A glutamate flanked by alanines on an exposed helix marked the binding site on the target, a death-on-curing family toxin from a type II toxin-antitoxin system.

Target sequence: MSSRDSHRWLRHDVVLAVHEAQIAEHGGSTGVRDPGLLESALARAKHAASYTDASVLALAALYALGIIRNHPFVDGNKRTGFVLLELFLDLNGYELDASDSDCYATIVSVASGAMSDDEFTVWVTSHAILRTT

Starting minibinder, 94 residues: MDRDGRGDERDLRENRKRLRRAVRRAERGDPRWRREFEAVRRDVERLGPDAPPGIARLLPVLERLDRAVGPNHPVFRFVLRVALALVDRDARAR

This is the structural model for those sequences.
Amino acid sequence: MSSRDSHRWLRHDVVLAVHEAQIAEHGGSTGVRDPGLLESALARAKHAASYTDASVLALAALYALGIIRNHPFVDGNKRTGFVLLELFLDLNGYELDASDSDCYATIVSVASGAMSDDEFTVWVTSHAILRTT
Amino acid sequence: MDRDGRGDERDLRENRKRLRRAVRRAERGDPRWRREFEAVRRDVERLGPDAPPGIARLLPVLERLDRAVGPNHPVFRFVLRVALALVDRDARAR
Repeated sequence: MSSRDSHRWLRHDVVLAVHEAQIAEHGGSTGVRDPGLLESALARAKHAASYTDASVLALAALYALGIIRNHPFVDGNKRTGFVLLELFLDLNGYELDASDSDCYATIVSVASGAMSDDEFTVWVTSHAILRTT
Repeated sequence: MDRDGRGDERDLRENRKRLRRAVRRAERGDPRWRREFEAVRRDVERLGPDAPPGIARLLPVLERLDRAVGPNHPVFRFVLRVALALVDRDARAR
């Protein structure tokens, strides 16, 4: 059975709601700067699930990386991307065991290039745990 | 203005309490969060431009999420928690 068929994916309208909430909380301008780059960013995880043996945890990292690298929103790409990672984990039975400050430092580090995409993926897989009920 | 300032402060305090209850209930899967949410929605509509801007902005988002994915989806709880944080922040700024 393909891993793509067993995962709960983030809907486009859910992604837009997250962006709106992040802008409301942290400021900046709402909006999709490039709809094609947004679609491409969201497709990365589904493509990886179709063509590789990527774990749920690695797929969650791809949500964040897709948004950070493609920069599809006017503002809030780092924060939106990271929340999408957290929600994908939650939908699929996991949670991230790291402080808010560690999460922020890590996302800033990968966005600046101080941490590679592969290092970020390892960080996510090292800090994700099965959600207790 | 056709309302007094004390009534507005009481309404805003009550909305904070309702949002707090709504968050707790939604986190437990308790469907009674809808009653608290609906009461807040009515107060925001009544207050109009005087409503806290954070909650006024996020209520339509929450309504769309409720229809699209329902209140058990973690995105709904996430947005509801942000709305509460914004109401709390607006109250402290007054």

All structures and effects on binding were computed, and none was measured. In the starting model, that glutamate, target E20, formed a salt bridge with binder R57. Binder helices 3 and 4 covered a nonpolar surface that included target V14, A17, A21, A24, V83 and L87. Each variant was compared with its parent sequence, the best binder up to that point.

The first variant was R77→I + F78→V + R89→Y, all in helix 4. R77 had grazed target D90, F78 had rested on target V83, and R89 had hydrogen-bonded to the backbone of target E25. The calculation strongly disfavored the variant. V78 still reached target V83, but I77 and Y89 had no stable partners, so lost polar contacts and reduced bulk at position 78 may both have mattered.

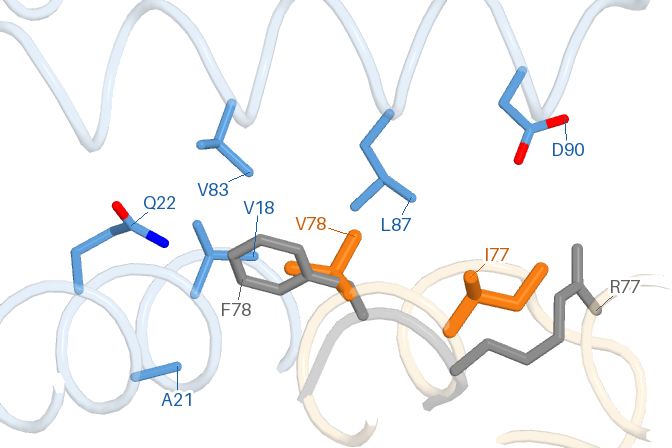
F78→V and R77→I near target V83, L87 and D90, with old side chains gray, new ones orange and target residues blue. Only one of the repeated predictions is pictured each time, with dashes for its possible hydrogen bonds; a bond that most other predictions lack is treated as absent in the text.

R57→N + P74→V + L86→Y replaced the partner of target E20, a helix 4 proline against target L87, D90 and L91, and a leucine on target A24. It scored far below the parent sequence. No reliable binding mode emerged, although asparagine, being neutral, could not have kept the salt bridge.

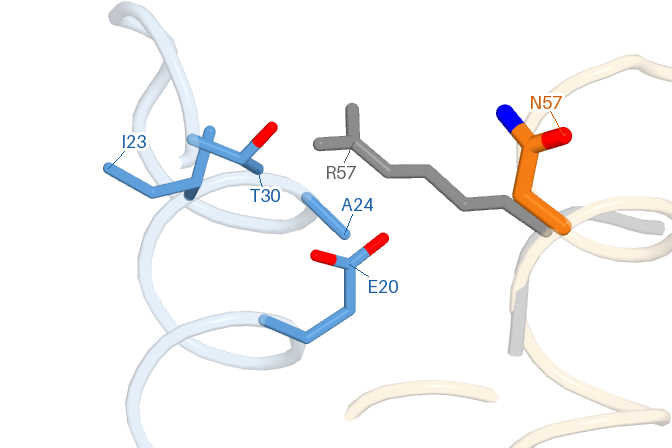
R57→N overlaid on the parent pose near target E20 and A24.

In H73→L + R77→K, the loop histidine had lain against target V14 and L91, and the arginine had just reached target D90. The pair came out far behind in the prediction. The complex was too uncertain to show why, but retaining a positive charge at position 77 was not enough.

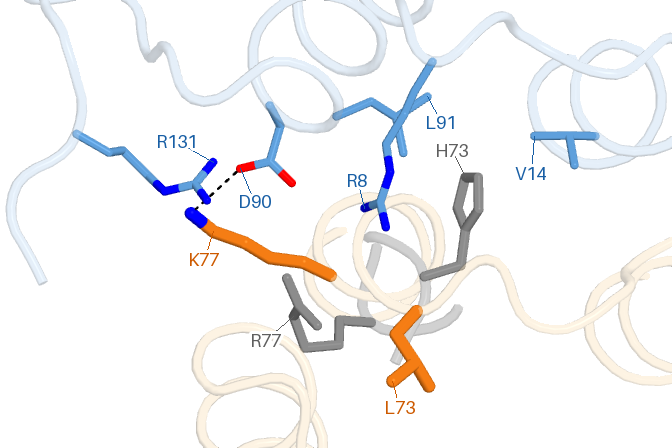
H73→L and R77→K beside target V14, D90 and L91.

L58→H + A68→E altered helix 3, where L58 had covered target A21 and A24 and A68 had brushed target R11 and D13. It was heavily disfavored and could not be placed with confidence. Histidine may have suited the alanine surface poorly, or target D13 may have repelled the glutamate.

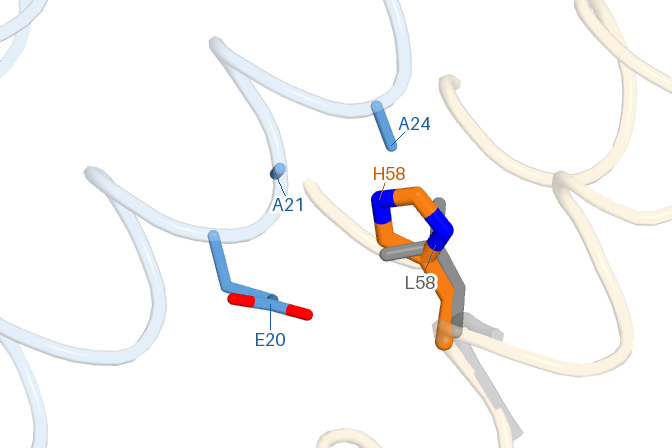
L58→H overlaid on the parent pose near target A21 and A24.

V75→Y + R77→Y exchanged a valine nestled against target V14 and L87 and the arginine near target D90. The variant scored far lower, with no dependable pose. A tyrosine ring was possibly too large for the valine's space.

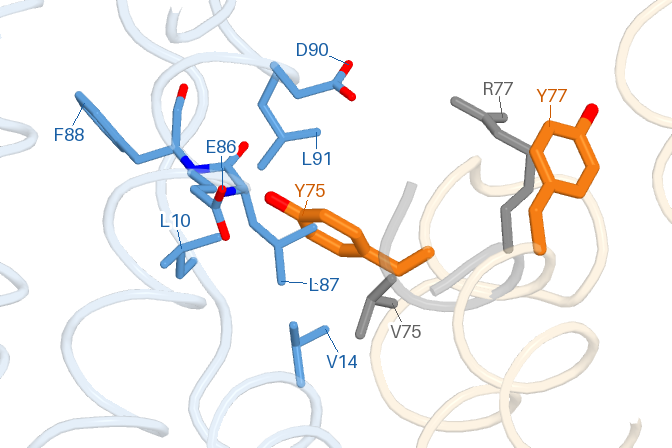
V75→Y and R77→Y overlaid on the parent pose near target V14, L87 and D90.

R57→I + V69→A + R89→H changed residues that had contacted target E20, R11 and the E25 backbone, respectively. It was far inferior by the score. Its placement was unresolved, but all three side chains were shorter and may have fallen out of reach of their partners.

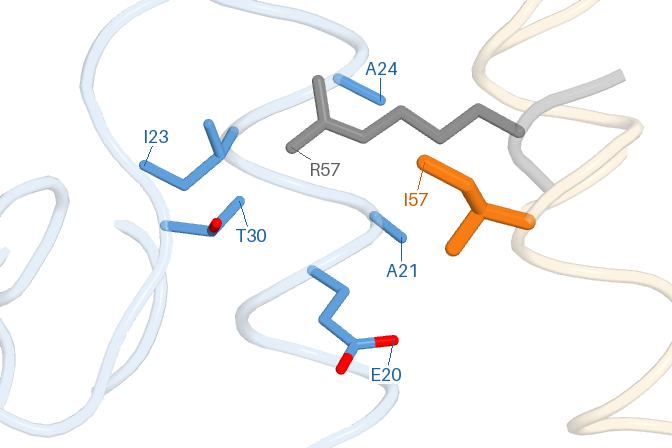
R57→I with target E20, I23 and A24.

N15→S + V61→T combined a helix 1 position lacking stable target contacts with a helix 3 valine lying on target A17 and E20. This variant came out ahead in the prediction and became the parent sequence. T61 stayed against target A17 and hydrogen-bonded to target E20, whose salt bridge passed from binder R57 to R64. Threonine probably suited this boundary by offering a hydroxyl in a valine-like shape. S15 had no stable contact, though its contribution was not tested separately.

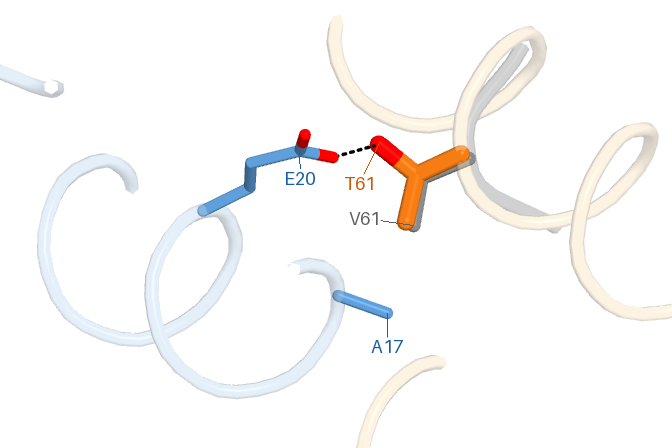
V61→T with target A17 and E20.

R57→G + A68→Q + R89→L was made on this new parent, where R57 lay on target A24, A68 skimmed target R11 and D13, and R89 bonded to the target E25 backbone. It scored far below the parent and gave no trustworthy complex. Glycine may have loosened helix 3, and a leucine side chain could not donate the hydrogen bond.

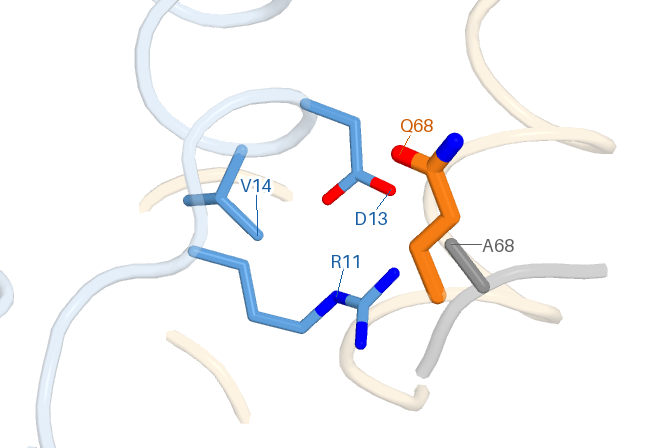
A68→Q overlaid on the parent pose near target R11 and D13.

L58→N + R77→N replaced the leucine over target A21 and A24 and an arginine that now formed a salt bridge with target D90. The calculation strongly disfavored it, leaving the pose uncertain. As with histidine, a polar group at position 58 may have been a poor match for two methyl groups.

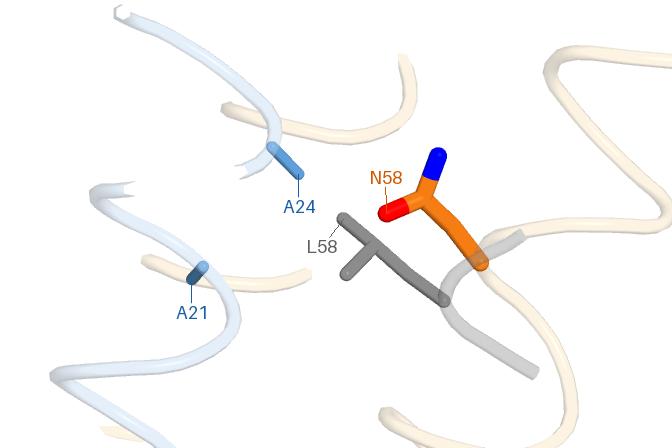
L58→N overlaid on the parent pose near target A21 and A24.

R57→A + R77→H removed the arginines contacting target A24 and D90. The variant fell far behind in the prediction. Neither replacement held a stable contact, and binder F78 lost its contacts with target V18 and Q22, suggesting that one or both arginines helped seat the nonpolar face.

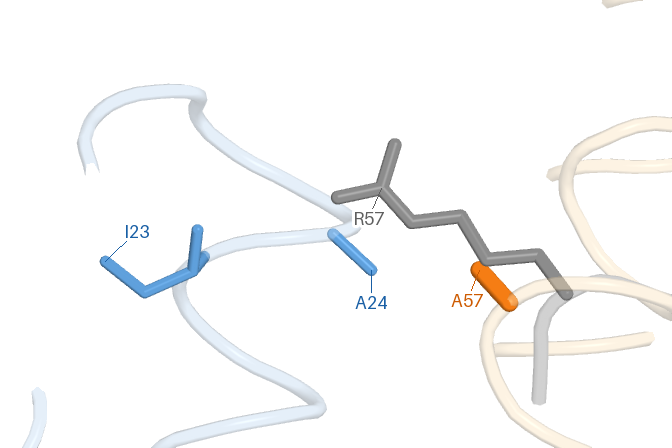
R57→A with target I23 and A24.

In P74→F + F78→V, the proline had met target L87, D90 and L91, while the phenylalanine had spanned target V18, A21, Q22 and V83. The result was much inferior by the score, without a reliable pose. Valine probably could not cover the same area, and a ring at position 74 may have crowded the target.

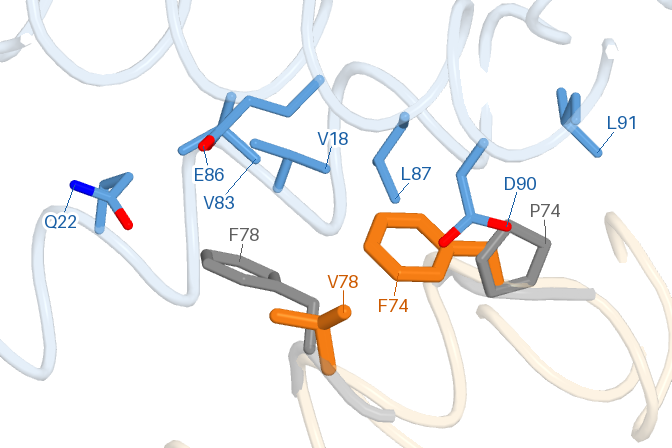
F78→V and P74→F overlaid on the parent pose near target V18, V83 and L87.

R57→F + L65→I changed the helix 3 residues on target A24 and on target V14 and A17, respectively. It scored far below the parent sequence. The model settled on no convincing arrangement, so contacts offered no explanation.

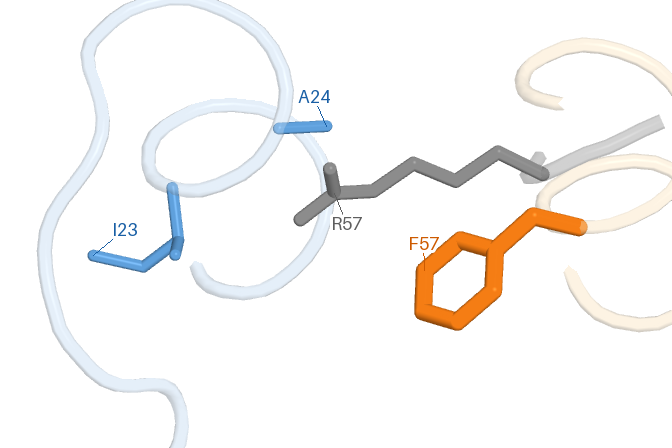
R57→F overlaid on the parent pose near target I23 and A24.

V79→D + L86→I involved a helix 4 valine lightly touching target A21 and the leuc­ine on target A24. It was sharply disfavored by the calculation. The pose was indeterminate, but burying a carboxylate against a nonpolar surface was a plausible cost.

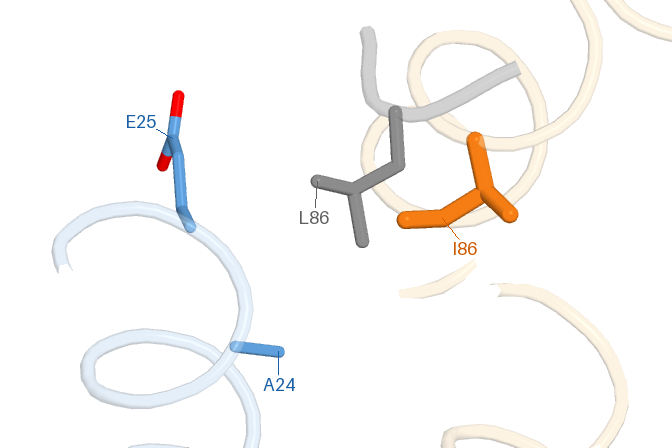
L86→I overlaid on the parent pose near target A24 and E25.

L65→I + L86→I paired two earlier mutations, at the leucines on target V14 and A17 and on target A24. It scored about level with the parent sequence and was not kept. I65 retained only target A17, while I86 touched target A24 and E25. This tolerance pointed to R57→F and V79→D as the likelier liabilities in the preceding two variants.

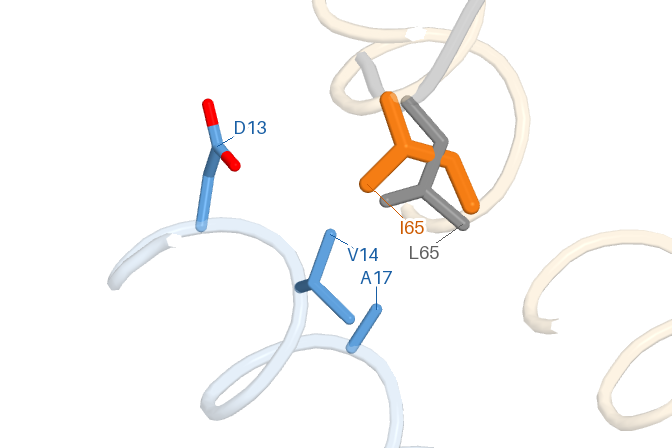
L65→I with target V14 and A17.

V79→F + V82→E replaced one valine bordering target A21 and another lying on target A21 and E25. It came out far behind, with no well-defined complex. The ring may have been too bulky, and the glutamate may have been repelled by target E25.

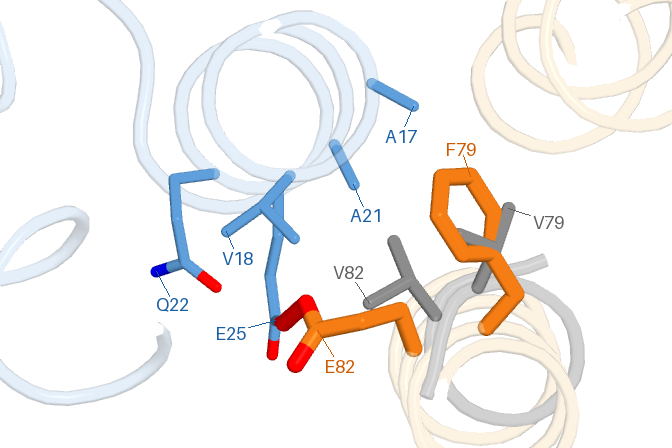
V82→E and V79→F with target A17, A21 and E25.

E14→R + D66→E + R81→G changed positions in helices 1, 3 and 4, none in stable contact with the target. The calculation strongly favored this variant, and it was carried forward. The pose shifted, and R14 grazed target H26. Binder D8 and E9 gained contacts with target Y104, and E9 hydrogen-bonded to target S101. Meanwhile, binder R57 left target A24, and binder P74 and R77 left target D90. Closer engagement of helix 1 probably outweighed these losses, but no single mutation could be credited, and E66 and G81 still had no stable target contacts.

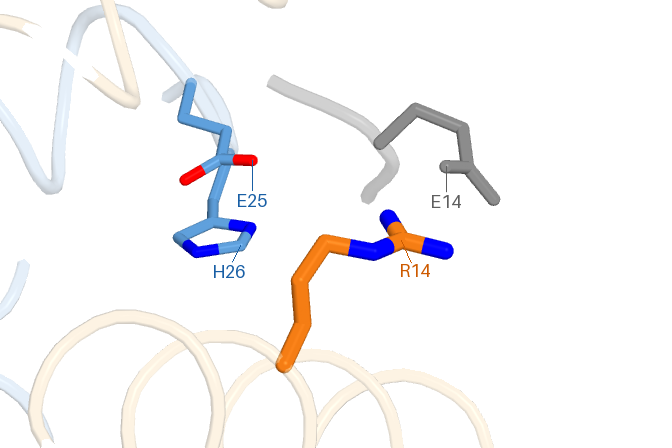
E14→R near target E25 and H26, with the previous binder overlaid on the new pose.

This variant was the best overall and scored far above the start, carrying E14→R + N15→S + V61→T + D66→E + R81→G.

Final sequence: MDRDGRGDERDLRRSRKRLRRAVRRAERGDPRWRREFEAVRRDVERLGPDAPPGIARLLPTLERLERAVGPNHPVFRFVLGVALALVDRDARAR

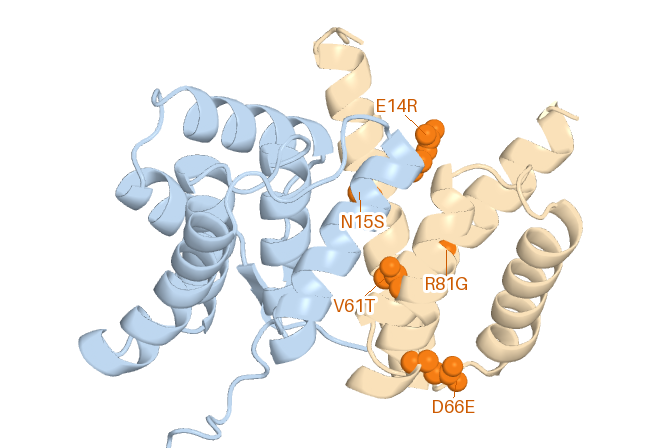
The final complex, with the target pale blue, the binder pale orange and side chains that differ from the start as orange spheres.

The final interface was confidently modelled, and the predictions favored a nonpolar core with a polar rim. Aliphatic binder residues L58, L65, V79, V82 and L86 covered target A17, A21 and A24, while binder H73, P74, V75 and the aromatic F78 covered target V14, V83, L87 and L91. At the rim, the hydroxyl of binder T61 bonded to target E20, and the long R89 reached the target E25 backbone.

Helix 1 supplied a further surface, whose contacts were not tested individually. Binder L12 lay on target F82, C103 and Y104, with binder D8 and E9 against the same tyrosine, and the small polar S15 now bonded to target Q22 and H26. Binder arginines formed salt bridges with target acids: R13 with D100, R16 with E86 and D100, and R18 with E25.

The predictions disfavored variants with polar or charged side chains at binder positions 58, 79 or 82, aromatic rings at 74, 75 or 79, or valine at 78. Variants replacing R57, R77 or R89 also fell behind, though all were tested before the pose shifted. Because mutations always came in groups, these cautions remained inferences from recurring patterns.